# Binding a strand edge and helix on RimP

A leucine juts from a helix of ribosome maturation factor RimP, from Micrococcaceae. Our 93-residue minibinder surrounds it with side chains and pairs its own first strand with a target strand nearby. Every structure here, and every gain, loss or neutral effect, is a computed estimate rather than a measurement.

Target: MSKPDRSQRLYSLLEPIVIEQGLYLEDVSEHLAGAQRTVQVVVDLPETEGGSVSLDAIAEIAQQLSAALDQDPEDDGKPYDLEVSSPGVSRPLTELRHWRRALGRMVRVNVLQGENLSGRLVEVQEKGILLRSERIIKKGMKPKISEPEFIGFEKIRRGNVEVEFAQAEDAGTHEQLGEEPDQKGQE

Starting binder: MRRIRLIMEVENEEEYEELLDEAEELLERGEPLRLIIPEDLLEEIRRRGPGRVPIELGPISEEGRRRIRRALRRGRRIAREMRRLREAAEAAQ

Predicted structure:
């Protein structure tokens, strides 16, 4: 199905601005929830750069995109918000570029057959990935880490980056990780 | 005037700390920055999973600026605590 002409037109309007700032325009879409109209723009670093888009870069591009939208002669005049985001756990890994941008991250790999895998993305090749799987055998224990294993893209339904936060509930209520007792007996 | 929201995705405690540092730098430069920081940041991270941090650009008052500074300090404290606990868990294994 083709996208509405407006999203494609906005993509064409905004992409040169994003490129001029040294960024990659991942997506432009519109969302209508009740009376709320939002133009959603996703920007990323080019696939040849490491790291994440900084807040300063996102804030700068967002202001430039808003200014460009204000000058759009074909705008229909209806109000809308602008939302600009960087990709992360919310972007499925479905293209080679996505996988390359995720290099070194923990990922979940949904496979077409068999159990899904989670692990460190060690390498991205033209035909697949090299994944160092991690498997939790028992809660609270270190995961079992496998040797890196090649997985062809033809076996992958999709991937996603996984977060690496400590669990806040476990941190607040799980005393088993232990506050170090205060061993200094003085005072 | 159009409302501009930024959604910053962070994948670990270190990236969250870096985001908070960047936000403070923008605030100190006098950029029009309004952060939406949950009052219970720790509970919000646990509930939402991946750290999507909404930031709204727009004018703020001096009192608003002071509130945001306090929230940033609280967020850094929480992020450091989470990192410390993760590192302790890794060392104990």

That leucine is RimP's Leu55. Below, residues belong to the binder unless assigned to the target, and each mutant is compared with the template, the best design so far.

## The paired strand and its surroundings

What happens with Ile4Leu + Glu9Thr + Asn12Leu + Gln93Trp? Predicted affinity falls sharply, and no reliable complex emerges. Glu9 had hydrogen-bonded to the target's Gly88, Val89 and Ser90. Threonine may be too short for that job, though any of the edits could be responsible.

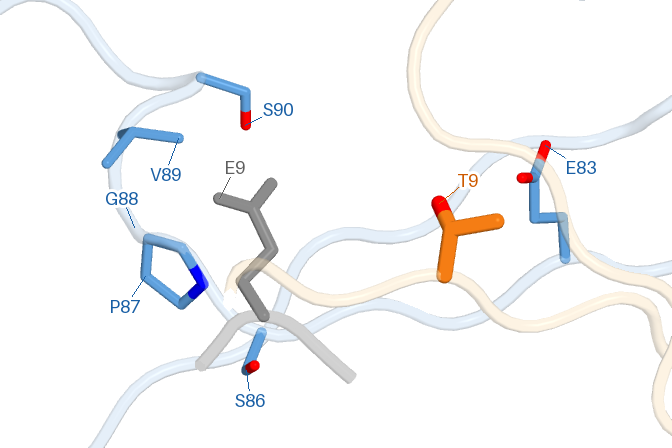
Glu9Thr overlaid on the earlier pose near target Gly88, Val89 and Ser90, with the old side chain gray, the new orange and target residues blue. Here and below, any dashes link polar atoms that lie close in one sampled model; only those that persist from model to model count as bonds in the text.

How does Leu19Ile + Ala23Trp + Arg29Lys + Leu42Met fare? It is inferior by the score. Trp23 settles against target Leu55, but position 19 loses its hold on that residue, and Lys29 drops arginine's salt bridge to target Asp56. The added bulk apparently cannot repay the losses.

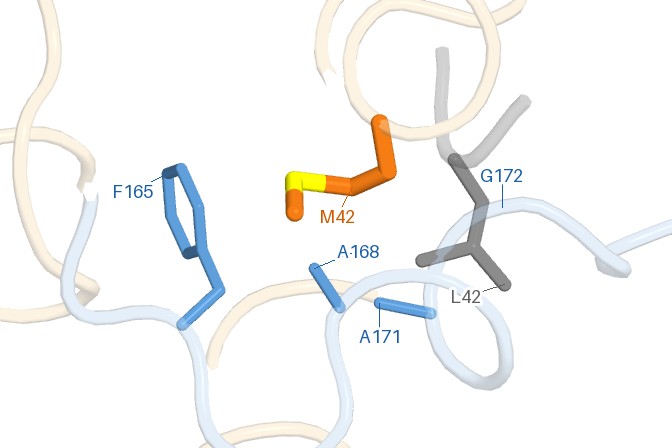
Leu42Met near target Phe165 and Ala168, with the old binder overlaid on the new pose.

What about Arg5Val + Ile7Thr + Glu15Val + Glu22Thr? Together they are predicted to be harmless, and the template stays. Val5 keeps the backbone hydrogen bonds to target Leu82 and Val84, which need no particular side chain. The binder shifts and sheds contacts, including Glu15's salt bridge to target Arg105, at no evident net cost.

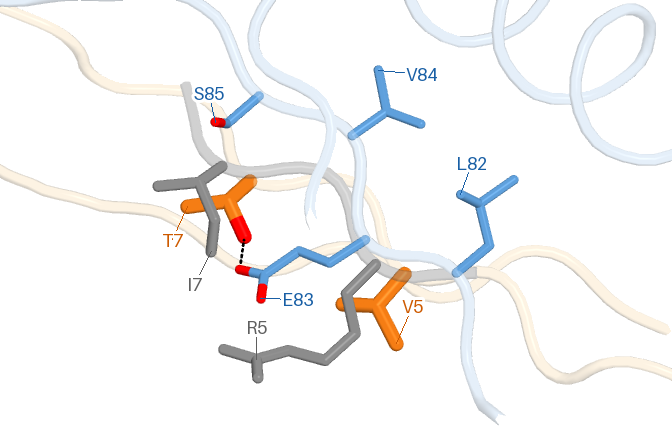
Ile7Thr and Arg5Val opposite target Leu82 through Ser85.

Where does Ile7Val + Glu13Leu + Glu22Asp + Arg84Lys land? It is far inferior by the score, with no dependable placement. Ile7 had lain against target Glu83 and Ser85, while Glu13 and Glu22 hydrogen-bonded to the target backbone at Ala166 and Leu55. Leucine's side chain cannot make such a bond, and aspartate may not reach.

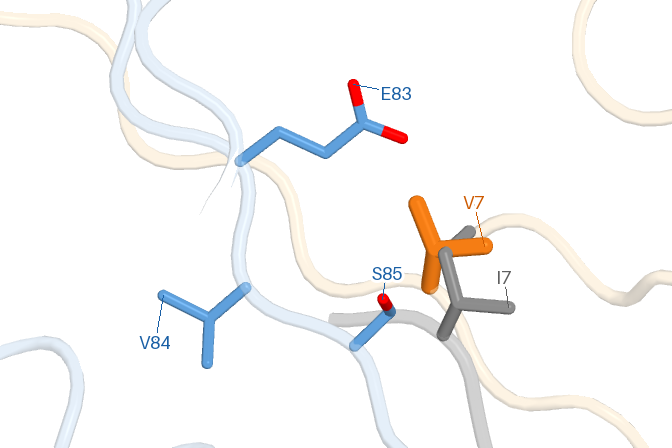
Ile7Val beside target Glu83, Val84 and Ser85.

What would you expect from Arg3Tyr + Glu15Tyr + Arg86Asn + Gln93Met? This mutant is predicted to diminish binding greatly, and its arrangement on RimP is uncertain. Neutral tyrosines cannot reproduce the salt bridges from Arg3 to target Asp81 and Glu15 to target Arg105, which may contribute.

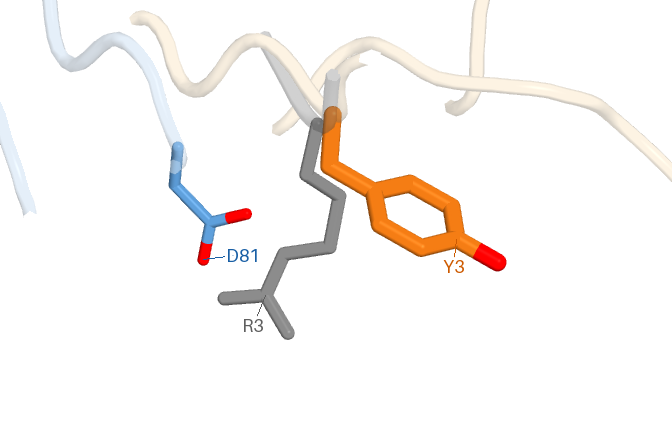
Arg3Tyr beside target Asp81.

And Leu6Trp + Glu22Gln? Predicted affinity falls steeply, leaving no trustworthy pose. Leu6 had fitted against the target helix at Ile58 and Ala59, where tryptophan may be too large. Glutamine also removes a charge beside the backbone of target Leu55, so the cause remains open.

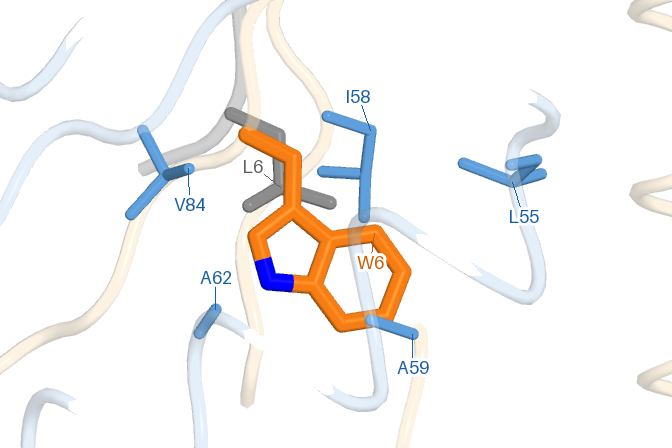
Leu6Trp near target Ile58, Ala59 and Val84.

## The rim and the hydrophobic center

What does Arg86Ile do alone? It is predicted to be harmful. Arginine only grazed target Glu164 and Ala166; isoleucine rests on the latter, and the binder shifts. These contacts do not explain the decline.

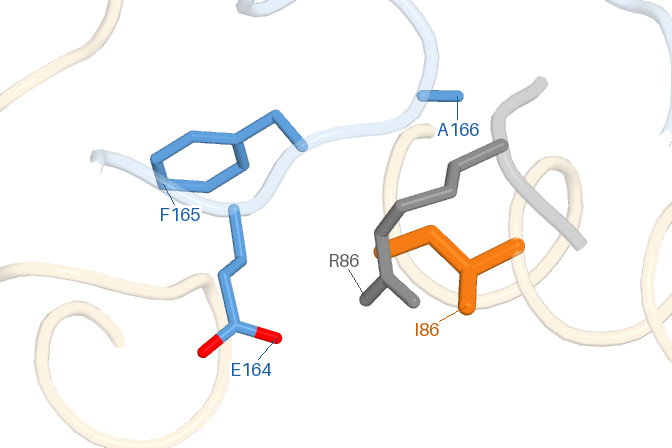
Arg86Ile near target Glu164, Phe165 and Ala166.

How about Met8Leu + Arg29Lys + Glu90Tyr + Gln93Val? Predicted affinity falls. Leu8 still meets target Leu55 and Ile58, but Lys29 again misses target Asp56, and Val93 gives up hydrogen bonds to the target backbone at Gly140 and Lys142. The pose moves too, and no edit can be singled out.

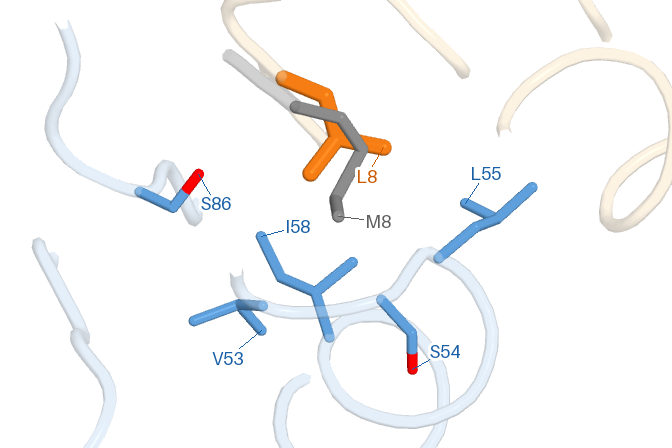
Met8Leu beside target Leu55 and Ile58.

Which way does Glu11His + Asn12Ser go? Predicted affinity rises, and this mutant becomes the template. His11 replaces a salt bridge to target Arg105 with a hydrogen bond and keeps the backbone pairing with target Glu164, which the smaller Ser12 now only brushes. The loop may sit more comfortably, although Glu9 loses some hydrogen bonds.

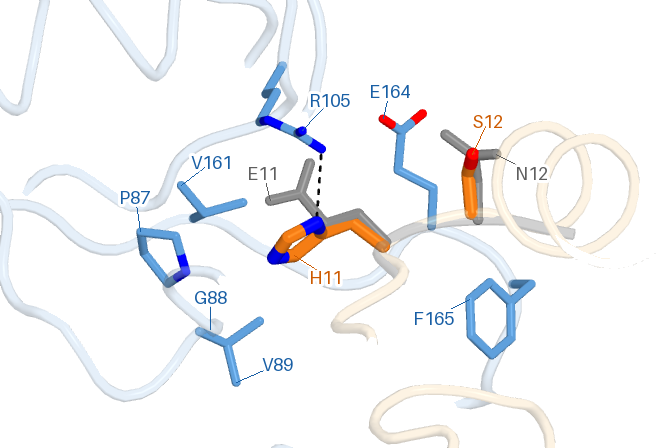
Glu11His and Asn12Ser near target Arg105, Val161 and Glu164.

What does Met8Leu do by itself? It is predicted to diminish binding. Both side chains touch target Leu55 and Ile58, though neighboring Glu9 slips off target Ser86. Flexible, unbranched methionine perhaps fits this space more closely.

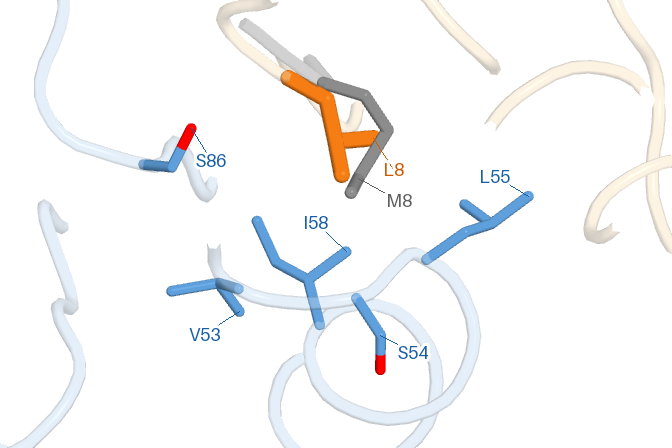
Met8Leu among target Leu55, Ile58 and Ser86.

And Met8Phe + His11Asn + Leu26Ala + Ile36Phe? The combination is predicted to be very harmful. Phe8 retains methionine's partners, but Ala26 no longer reaches target Leu55 or Asp56, and Asn11 lets go of target Arg105. Lost packing and a rigid ring at position 8 are both plausible causes.

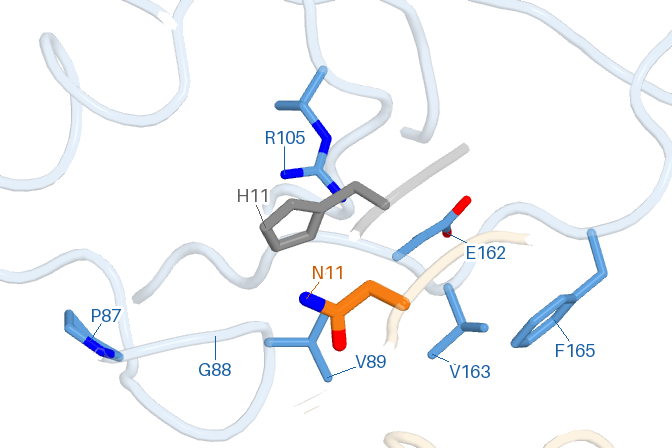
His11Asn near target Val89 and Arg105.

## Acidic surfaces and the supporting helices

What follows from Arg5Tyr + Ile7His? Predicted affinity falls a long way. Yet the strand pairing survives, Tyr5 adds packing against target Asp81 and Glu83, and His7 hydrogen-bonds to the latter. The contacts offer no explanation, a reminder that extra interactions need not improve a design.

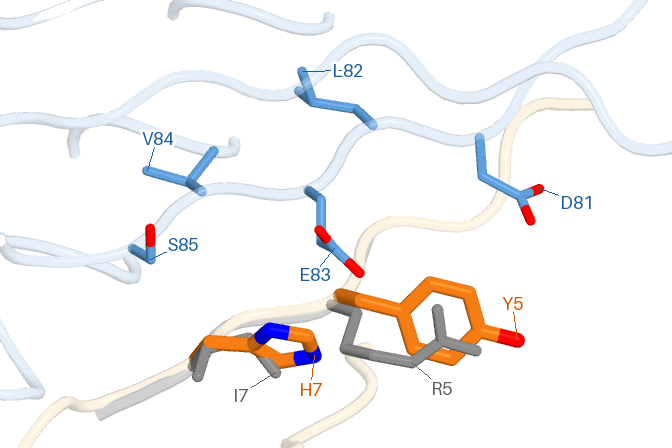
Ile7His and Arg5Tyr opposite target Asp81, Glu83 and Ser85.

How does Tyr16Leu + Glu31Arg + Ile45Tyr + Gly51Ile compare? It is superior by the score, and all four edits enter the template. Glu31 had no lasting partner, whereas Arg31 lies against target Ala59 and forms a salt bridge with target Glu60. A positive charge suits this acidic helix, but the other edits and a shifted pose may share the credit.

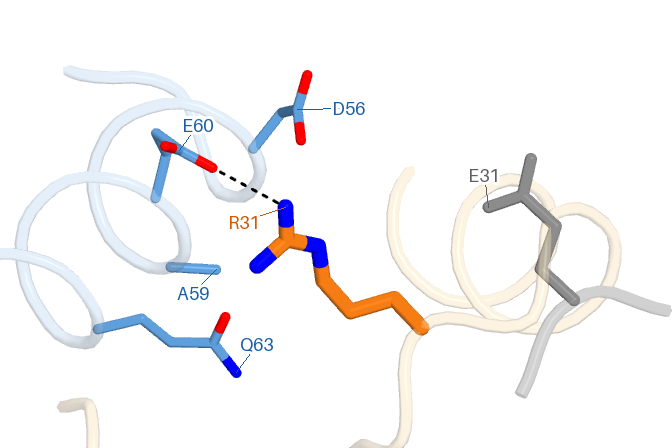
Glu31Arg near target Asp56, Ala59, Glu60 and Gln63, with the old binder overlaid on the new pose.

What of Ala71Asn, in the binder's third helix? It is predicted to boost binding and is carried forward. Neither side chain engages RimP, but the binder repositions and Arg52 gains a salt bridge to target Glu83. The benefit is presumably indirect.

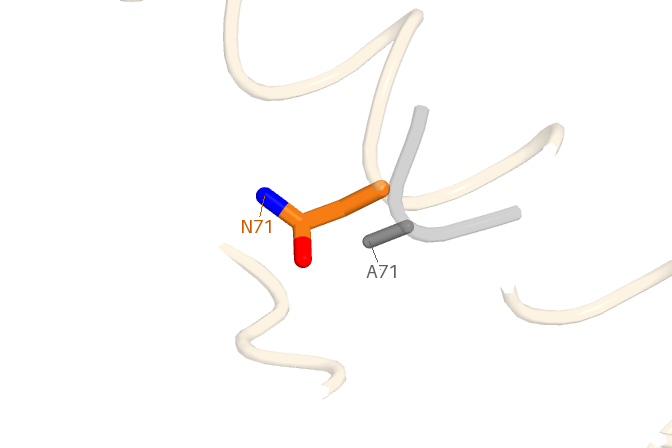
Ala71Asn, with no target residue close enough to draw.

## The strand's ends and flanks

What comes of Glu9Lys + Leu19Met? Predicted affinity falls drastically, and no convincing complex is found. Lysine reverses the charge and cannot accept hydrogen bonds as glutamate can at target Gly88 and Ser90. That is a likely problem, although Leu19, which touched target Leu55, changes too.

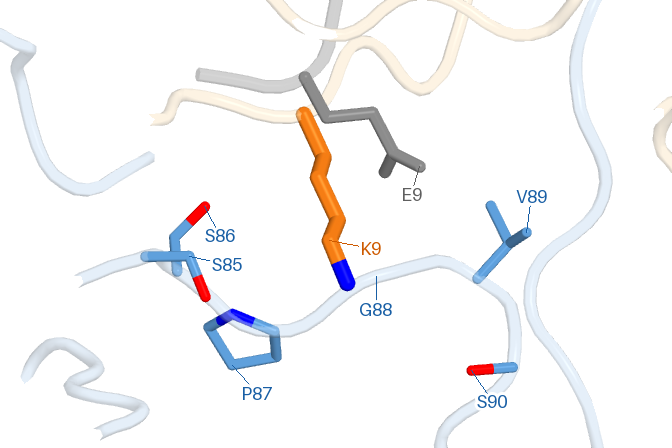
Glu9Lys beside target Gly88, Val89 and Ser90.

Where does Arg46Gln leave us? Predicted affinity is essentially unchanged, so the template keeps arginine. The pose moves, but neither residue holds a persistent target contact in this background.

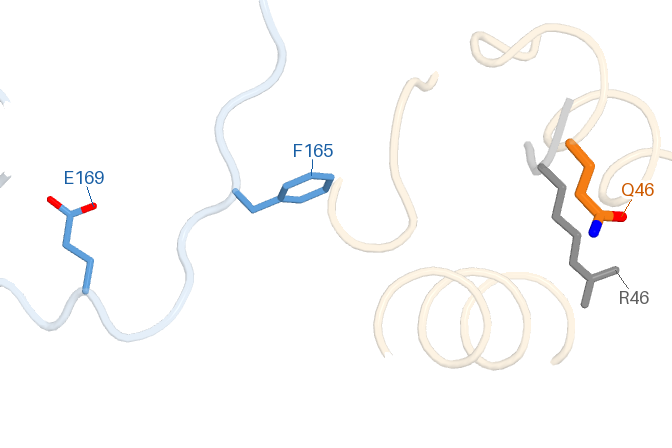
Arg46Gln near target Phe165 and Glu169.

What about Leu6Gly + Glu22Asp + Arg29Val + Arg47Leu? The mutant is far inferior by the score. Glycine surrenders most of the packing on the target helix, Asp22 loses the hydrogen bond to the backbone of target Leu55, and Val29 cannot pair with target Asp56. These neighboring losses probably compound.

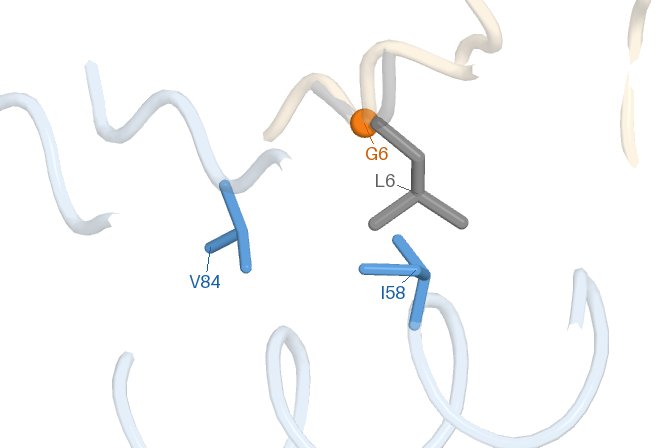
Leu6Gly near target Ile58 and Val84, with the old binder overlaid on the new pose.

How does Arg3Asn fare? It is predicted to be harmful. Asn3 keeps the backbone pairing with target Leu82 and adds a hydrogen bond to target Asp81. However, the binder shifts, and Arg52 loses its salt bridge to target Glu83. Positive charge may help position the binder along this acidic strand.

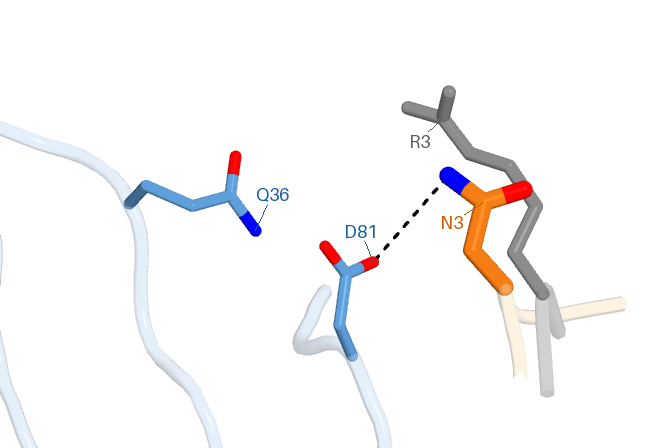
Arg3Asn near target Gln36 and Asp81.

## The whole interface

The best design carries Glu11His + Asn12Ser + Tyr16Leu + Glu31Arg + Ile45Tyr + Gly51Ile + Ala71Asn. It is far superior to the start by the score, and its interface is confidently modelled.

Final binder: MRRIRLIMEVHSEEELEELLDEAEELLERGRPLRLIIPEDLLEEYRRRGPIRVPIELGPISEEGRRRIRRNLRRGRRIAREMRRLREAAEAAQ

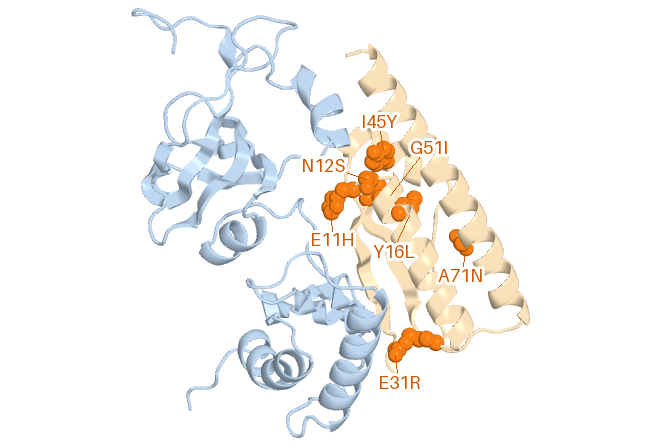
The final complex, with the target pale blue, the binder pale orange and side chains that differ from the start as orange spheres.

So what does RimP want? The predictions favor backbone pairing from binder positions 3, 5 and 7 to target Leu82 and Val84. Beside it, they favor aliphatic packing from Leu6, Met8, Leu19 and Leu26 around target Leu55, Ile58 and Ala59, with methionine preferred to leucine at position 8.

Around that center, the favored design meets acidic surfaces with arginine: Arg2 at target Asp70, Arg3 at target Asp81, Arg29 and Arg31 at target Asp56 and Glu60, and Arg52 at target Glu83. Glu9, Glu22 and His11 supply hydrogen bonds to the target backbone.

The predictions argue against replacing Arg3 with asparagine or Arg86 with isoleucine. More tentatively, since those edits came in groups, they discourage drastic size changes at position 6 and giving up Glu9 or Arg29.